# Shaping a minibinder against a Streptomyces peptidoglycan-binding protein

The target is a peptidoglycan-binding domain-containing protein from Streptomyces: MSAVLACGVAVSPSAGAAVRPTCNTTKAVSVTSGHSVTVPAYGSSKNSTCKLVLNRSTENPAVKALQRSLKNCEGYSYLDVDGFYGPQTYLAVEALQKKYKLDPDGIYGPNTRDSMKHYSSTLGCARL

The starting design is a helical minibinder of 82 residues: NNKMANLSERDRRDVAFTLRLMQKALKKYGAQSARAGRKIQRVIDRAEREAKKNDFNLTVYVNAYAEVVDIVEQYKAEVAAQ

A model of the two together, with the target as the first chain:
């Protein structure tokens, strides 16, 4: 089946989409043969283009995955892996973002995901 | 008896921390867009009204910041689409 030619104008896809969902699950992402890292993800499709922000309402396995990676892979050994994105997690993400020369907004998102090391039960720590 | 006045030191810090983040967003994005600024201000006002309730719910207050983050993200998406 042939692709239909786009008519008229080559337009870059708009970045103007819906607000990113809050991560609520985890995804194992392969990084080397036989090894994977665990990253925050959203929904049954396990879309890792999601965010985590300051929040107190619900223990969140995505937050636990982030905290484990911050604690074990990025040197924030004082963090509790409790699943609540509180001020300590916010400050750790902010400091990490400064370390990696990202916008230090304390909000976990795709840019932070791509820059930080993630925990692997079999490899230790790796970047995506 | 105002529950705000009887919060633990930790919970008072969480309230202050949350307010500071919302006010920082208001300053930054309100300077760029009066509409975004008004939306953020309405969230801050709602959170401050929650803080005055006799049955004040700290979780409702802290989670107001997530609404501010969504407002900012929507604003950025609108700007990027221009």
């Amino acid at each position: 089946m042939s692709a239909v030619l786009a008519c008229g104008v080559a337009v870059s896809p708009s970045a103007g989409a819906a607000v990113r969902p809050t991560c609520n699950t985890t995804k194992a992402v392969s990084v080397t043969s036989g090894h994977s890292v665990t990253v925050p993800a959203y929904g049954s499709s396990k879309n890792s283009t999601c965010k985590l922000v300051l929040n107190r309402s619900t223990e969140n396995p995505a937050v636990k995955a982030l905290q484990r990676s911050l604690k074990n892979c990025e040197g924030y050994s004082y963090l509790d892996v409790d699943g609540f994105y509180g001020p300590q997690t916010y400050l750790a993400v902010e400091a990490l973002q400064k370390k990696y020369k990202l916008d230090p907004d304390g909000i976990y998102g795709p840019n932070t995901r791509d820059s930080m090391k993630h925990y692997s039960s079999t490899l230790g720590c790796a970047r995506l | 008896n105002n529950k705000m006045a009887n919060l633990s030191e930790r919970d008072r810090r969480d309230v202050a921390f949350t307010l500071r983040l919302m006010q920082k967003a208001l300053k930054k994005y309100g300077a760029q867009s009066a509409r975004a600024g008004r939306k953020i201000q309405r969230v801050i006002d709602r959170a401050e009204r929650e803080a005055k309730k006799n049955d004040f719910n700290l979780t409702v207050y802290v989670n107001a910041y997530a609404e501010v983050v969504d407002i900012v993200e929507q604003y950025k998406a609108e700007v990027a689409a221009q």

The site is mostly loops, with a helical patch alongside. Binder helix 1 lays F17 against target L54, P87, Y90 and L91. Binder helix 3 runs along the loops, from target R56 and S57, past V53 and I107, to the positively charged R20 and K51.

Nothing here is measured: structures and outcomes alike are computed. Each step makes one or more replacements in the incumbent, the best design so far, and is compared with it.

## Helix 3 and the target's charged loops

Step 1 is E73Q, and what happens to predicted binding is that it goes down sharply. Binder E73 forms salt bridges with target R20 and K51, hydrogen-bonds to the R20 backbone and rests against V19. Glutamine only leans on target K51, and a new salt bridge from binder K76 to target D103 does not compensate. Since glutamine is nearly the same shape as glutamate, the missing charge is the likely cause.

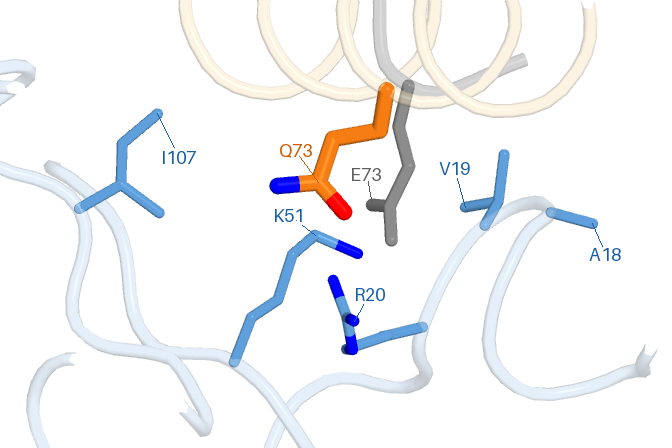
E73Q, with the old side chain in gray, the new one in orange, and target A18, V19, R20, K51 and I107 in blue. Dashes in these pictures mark polar contacts in a single prediction; only those that persist from model to model count as bonds in the text.

For step 2, Y65M+E73N, the computed call is that binding is far down. Methionine keeps the tyrosine's contact with target L54 and adds Y90, but asparagine finds no lasting partner. The binder shifts, and its F17 leaves target L54, P87 and Y90. Losing the glutamate could explain the drop, so the methionine's own effect is unknown.

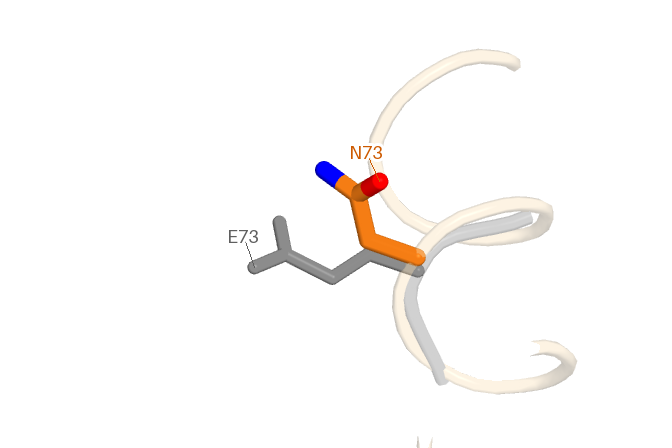
E73N, with the old binder laid onto the new pose and no target residue close enough to draw.

Step 3, K24Y+A77I, is predicted to make the binder hold its target much as before. Binder position 24 has no consistent target contact with either side chain. At 77, alanine only grazes target G16, while isoleucine lies against A17, A18 and V19. The added contact brings the pair no clear benefit, and the starting design stays the incumbent.

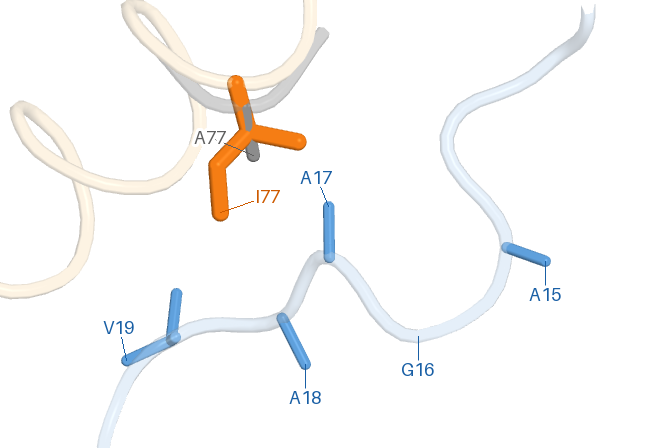
A77I beside the target stretch from A15 to V19.

Under V69L, step 4, modelled affinity moves steeply downward. Binder V69 nestles among target K51, V53 and I107, whereas the leucine variant cannot be placed reliably on the target. Leucine is also hydrophobic but reaches farther, which suggests a space with little room to spare.

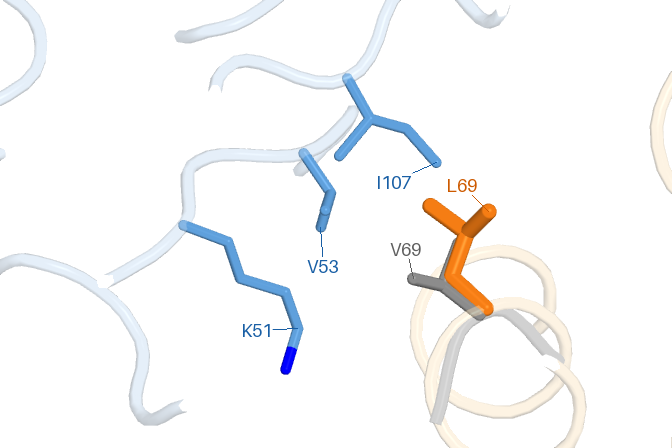
V69L laid onto the earlier design's pose, with target K51, V53 and I107.

With D70W+Q74F in step 5, predicted binding falls a long way. Tryptophan keeps the aspartate's contact with target V19 but gives up its salt bridge to K51. Binder position 74 just brushes target V19 before and after. Binder E73 also loses its hold on target V19 and R20, so the pair seems to disturb the whole charged cluster.

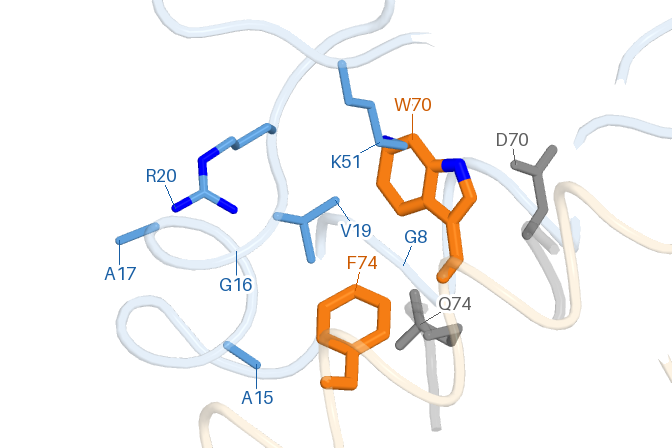
D70W+Q74F, with target residues including V19, R20 and K51.

The prediction for step 6, V69Y, is that binding is far down. The valine's fit against target K51, V53 and I107 again gives way to a complex with no dependable arrangement. If leucine crowds this spot, an aromatic ring plausibly does too.

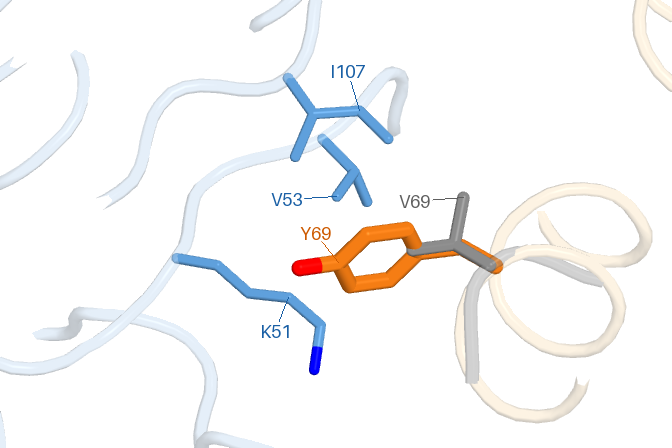
V69Y laid onto the earlier design's pose, with target K51, V53 and I107.

## Around target L54, R56 and I107

Step 7, D11E+L21Y, is expected to make the design bind much worse. Binder position 11 loses its faint contact with target R56, and position 21 trades target Y90 for I107. Elsewhere, binder K28 gains a salt bridge to target D103, but binder D14 leaves target P87 and binder V62 leaves target L54 and R56. The bulkier tyrosine may drive this rearrangement, though neither replacement is tested alone.

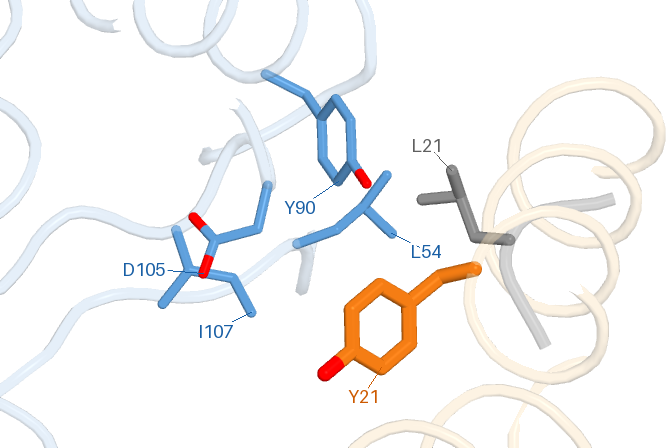
L21Y among target L54, Y90, D105 and I107.

Under V62N, step 8, predicted affinity moves upward. Valine simply sits against target L54 and R56. Asparagine lies against target R56 and S57 and hydrogen-bonds to the R56 backbone, with the main chains bonding as well. Its binder neighbour N63 gives up its own bonds to that loop. Exposed loop backbone offers polar partners, which probably suits an amide better than a hydrocarbon. This design becomes the incumbent.

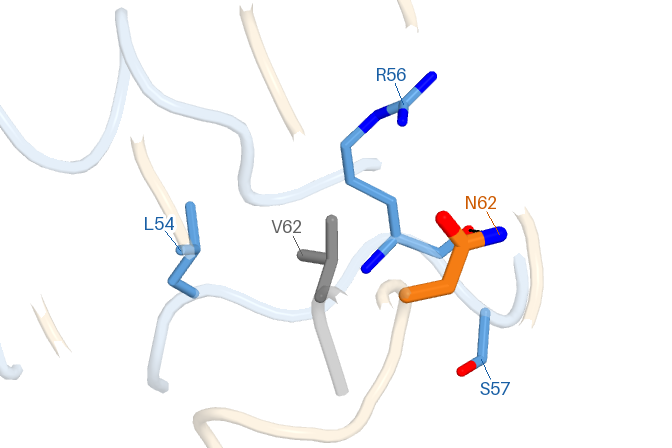
V62N beside target L54, R56 and S57.

What happens with V69A, step 9, is that computed binding goes down. Alanine loses the valine's contact with target K51 and scarcely reaches V53 and I107. Taken with leucine and tyrosine, this suggests a narrow size preference: a smaller side chain leaves a gap, and larger ones do not fit.

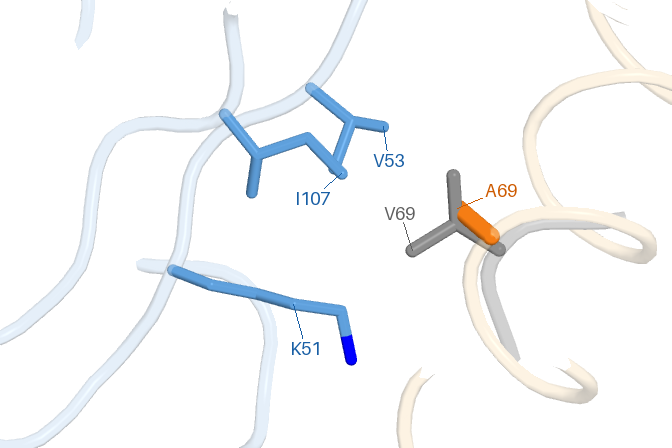
V69A with target K51, V53 and I107.

For step 10, F17N+E73Y, the call is that predicted binding is sharply down. The pair removes both the ring that covers target L54, P87, Y90 and L91 and the charge that pairs with target R20 and K51. No trustworthy placement emerges, so there are no new contacts to interpret, and either loss could be responsible.

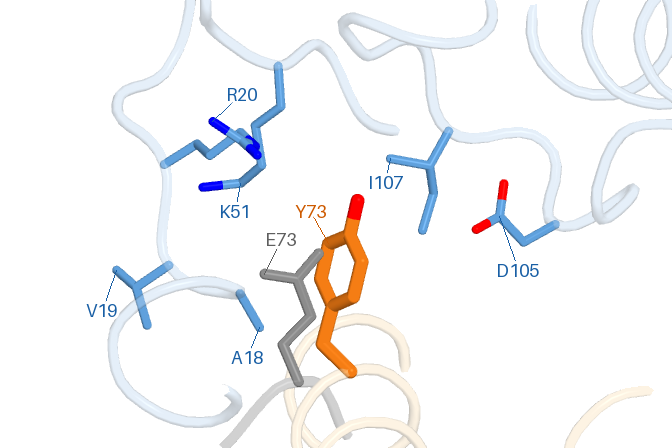
E73Y, with target residues including V19, R20, K51 and I107.

Step 11, N62G+Y65H, leaves the binder's predicted grip about the same. Glycine gives up the asparagine's bonds to target R56 but makes a backbone hydrogen bond to N55. Histidine keeps the tyrosine's contact with target L54 and adds a bond to its backbone. Binder L21, L58 and T59 also pick up contacts along this loop. Gains may offset losses, and the incumbent keeps N62 and Y65.

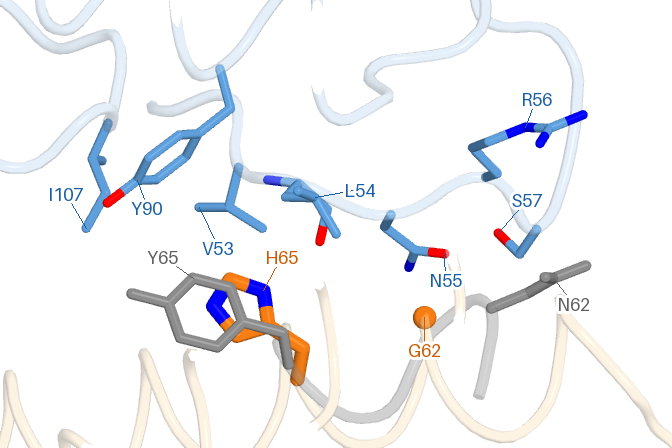
N62G+Y65H with target V53 through S57, Y90 and I107.

## The binder's framework and the helix 1 face

Under A36V+N57P, step 12, modelled affinity moves upward. Neither binder position, 36 in helix 2 or 57 early in helix 3, has a lasting target contact before or after. Nearby, binder L58 now meets target R56, and binder N62 gains a hydrogen bond to the backbone of target S57. The effect looks indirect. Proline may steady the start of its helix, or valine may firm up the fold, but their contributions cannot be separated. Both join V62N in the incumbent.

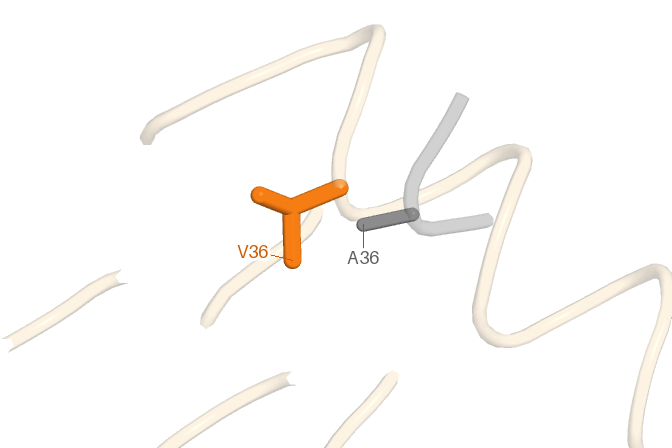
A36V, with no target residue close enough to draw.

With F17I+L21I in step 13, predicted binding drops steeply. Of the phenylalanine's partners, target L54, P87, Y90 and L91, isoleucine retains only P87. Binder position 21 still touches target Y90, while binder N62 loses its bonds to the backbone of target R56 and S57. New salt bridges to target E94 and D103 do not rescue the pair. A broad ring probably spans this patch better than a compact branched chain.

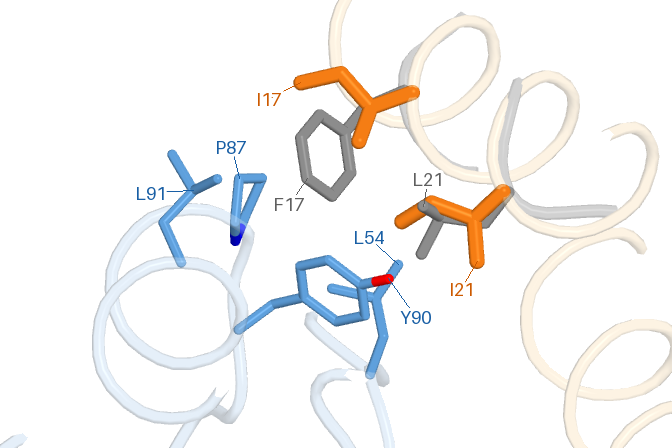
F17I+L21I against target L54, P87, Y90 and L91.

The computed call for step 14, D14M+L21K, is that binding is down. Methionine still touches target R56 and P87 but cannot form the aspartate's salt bridge to R56. Binder R10, D11 and L58 lose contacts with that arginine too. Lysine keeps the leucine's contact with target Y90, and binder K24 gains a salt bridge to target E94. The weakened network around target R56 is a plausible cause, though the lysine may contribute.

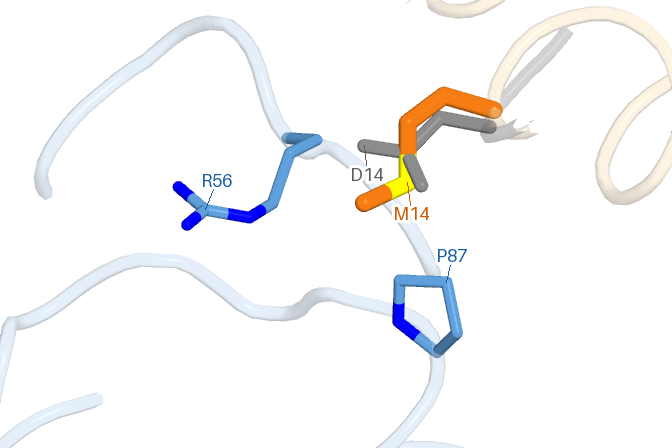
D14M beside target R56 and P87.

## The ends of helix 3

Step 15, L58D+E73L, is predicted to make the design bind far worse. Binder L58 rests against target R56, which aspartate hardly reaches despite its complementary charge. At binder position 73, leucine keeps contact with target V19 but loses the salt bridges to R20 and K51 and the backbone hydrogen bond. This agrees with step 1, although both replacements may carry a cost.

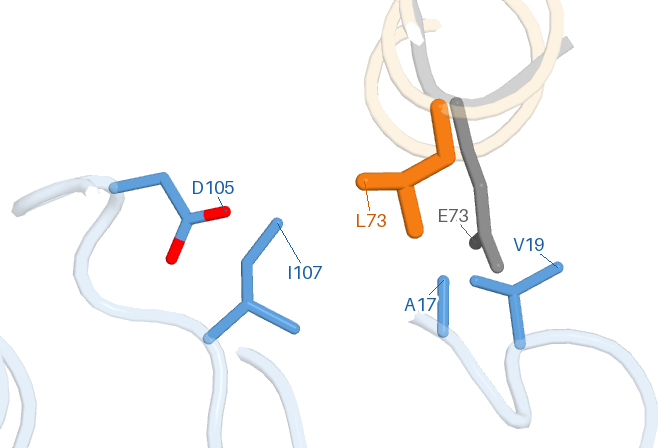
E73L, with the old binder laid onto the new pose and target A17, V19, D105 and I107.

Under A77Y, step 16, expected affinity does not appreciably move. Alanine skims target A17, while tyrosine settles against target A18. As with isoleucine earlier, extra bulk at this edge seems to add little, and the incumbent keeps its alanine.

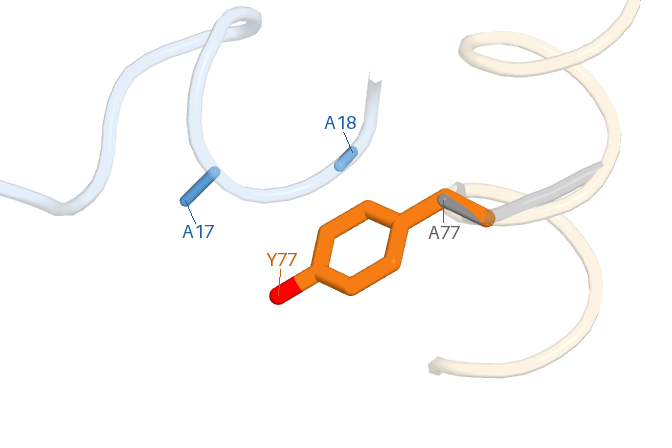
A77Y beside target A17 and A18.

## The whole interface

The best design carries A36V+N57P+V62N. It is predicted to bind far better than the start, with a confidently modelled interface.

Its sequence is: NNKMANLSERDRRDVAFTLRLMQKALKKYGAQSARVGRKIQRVIDRAEREAKKNDFPLTVYNNAYAEVVDIVEQYKAEVAAQ

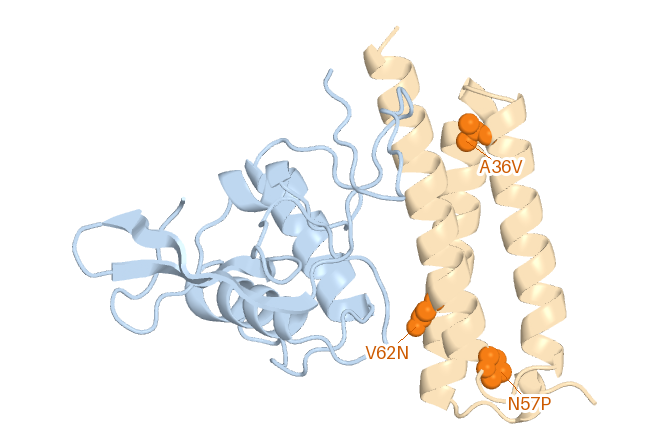
The final complex, with the target in pale blue, the binder in pale orange and side chains that differ from the start as orange spheres.

On binder helix 3, the predictions favor glutamate at 73, facing target R20 and K51, and valine at 69, fitted among target K51, V53 and I107. At 62 they prefer asparagine to valine, apparently for its bonds to the target's loop backbone, though glycine paired with histidine at 65 does about as well. Single replacements support the preferences at 62, 69 and 73.

The evidence elsewhere comes from pairs and is less certain. It favors keeping the binder's aromatic F17 and aliphatic L21 near target Y90, and its acidic D14 and D70 opposite target R56 and K51 respectively. Binder V36 and P57 appear to help as a pair without steadily touching the target.

The predictions argue against removing those acids, shrinking binder F17 or resizing binder V69, and they show no clear reward for bulk at 77. What they favor is negative charge facing the target's basic residues, hydrogen bonds along its exposed loop, and hydrophobic side chains sized to the space available.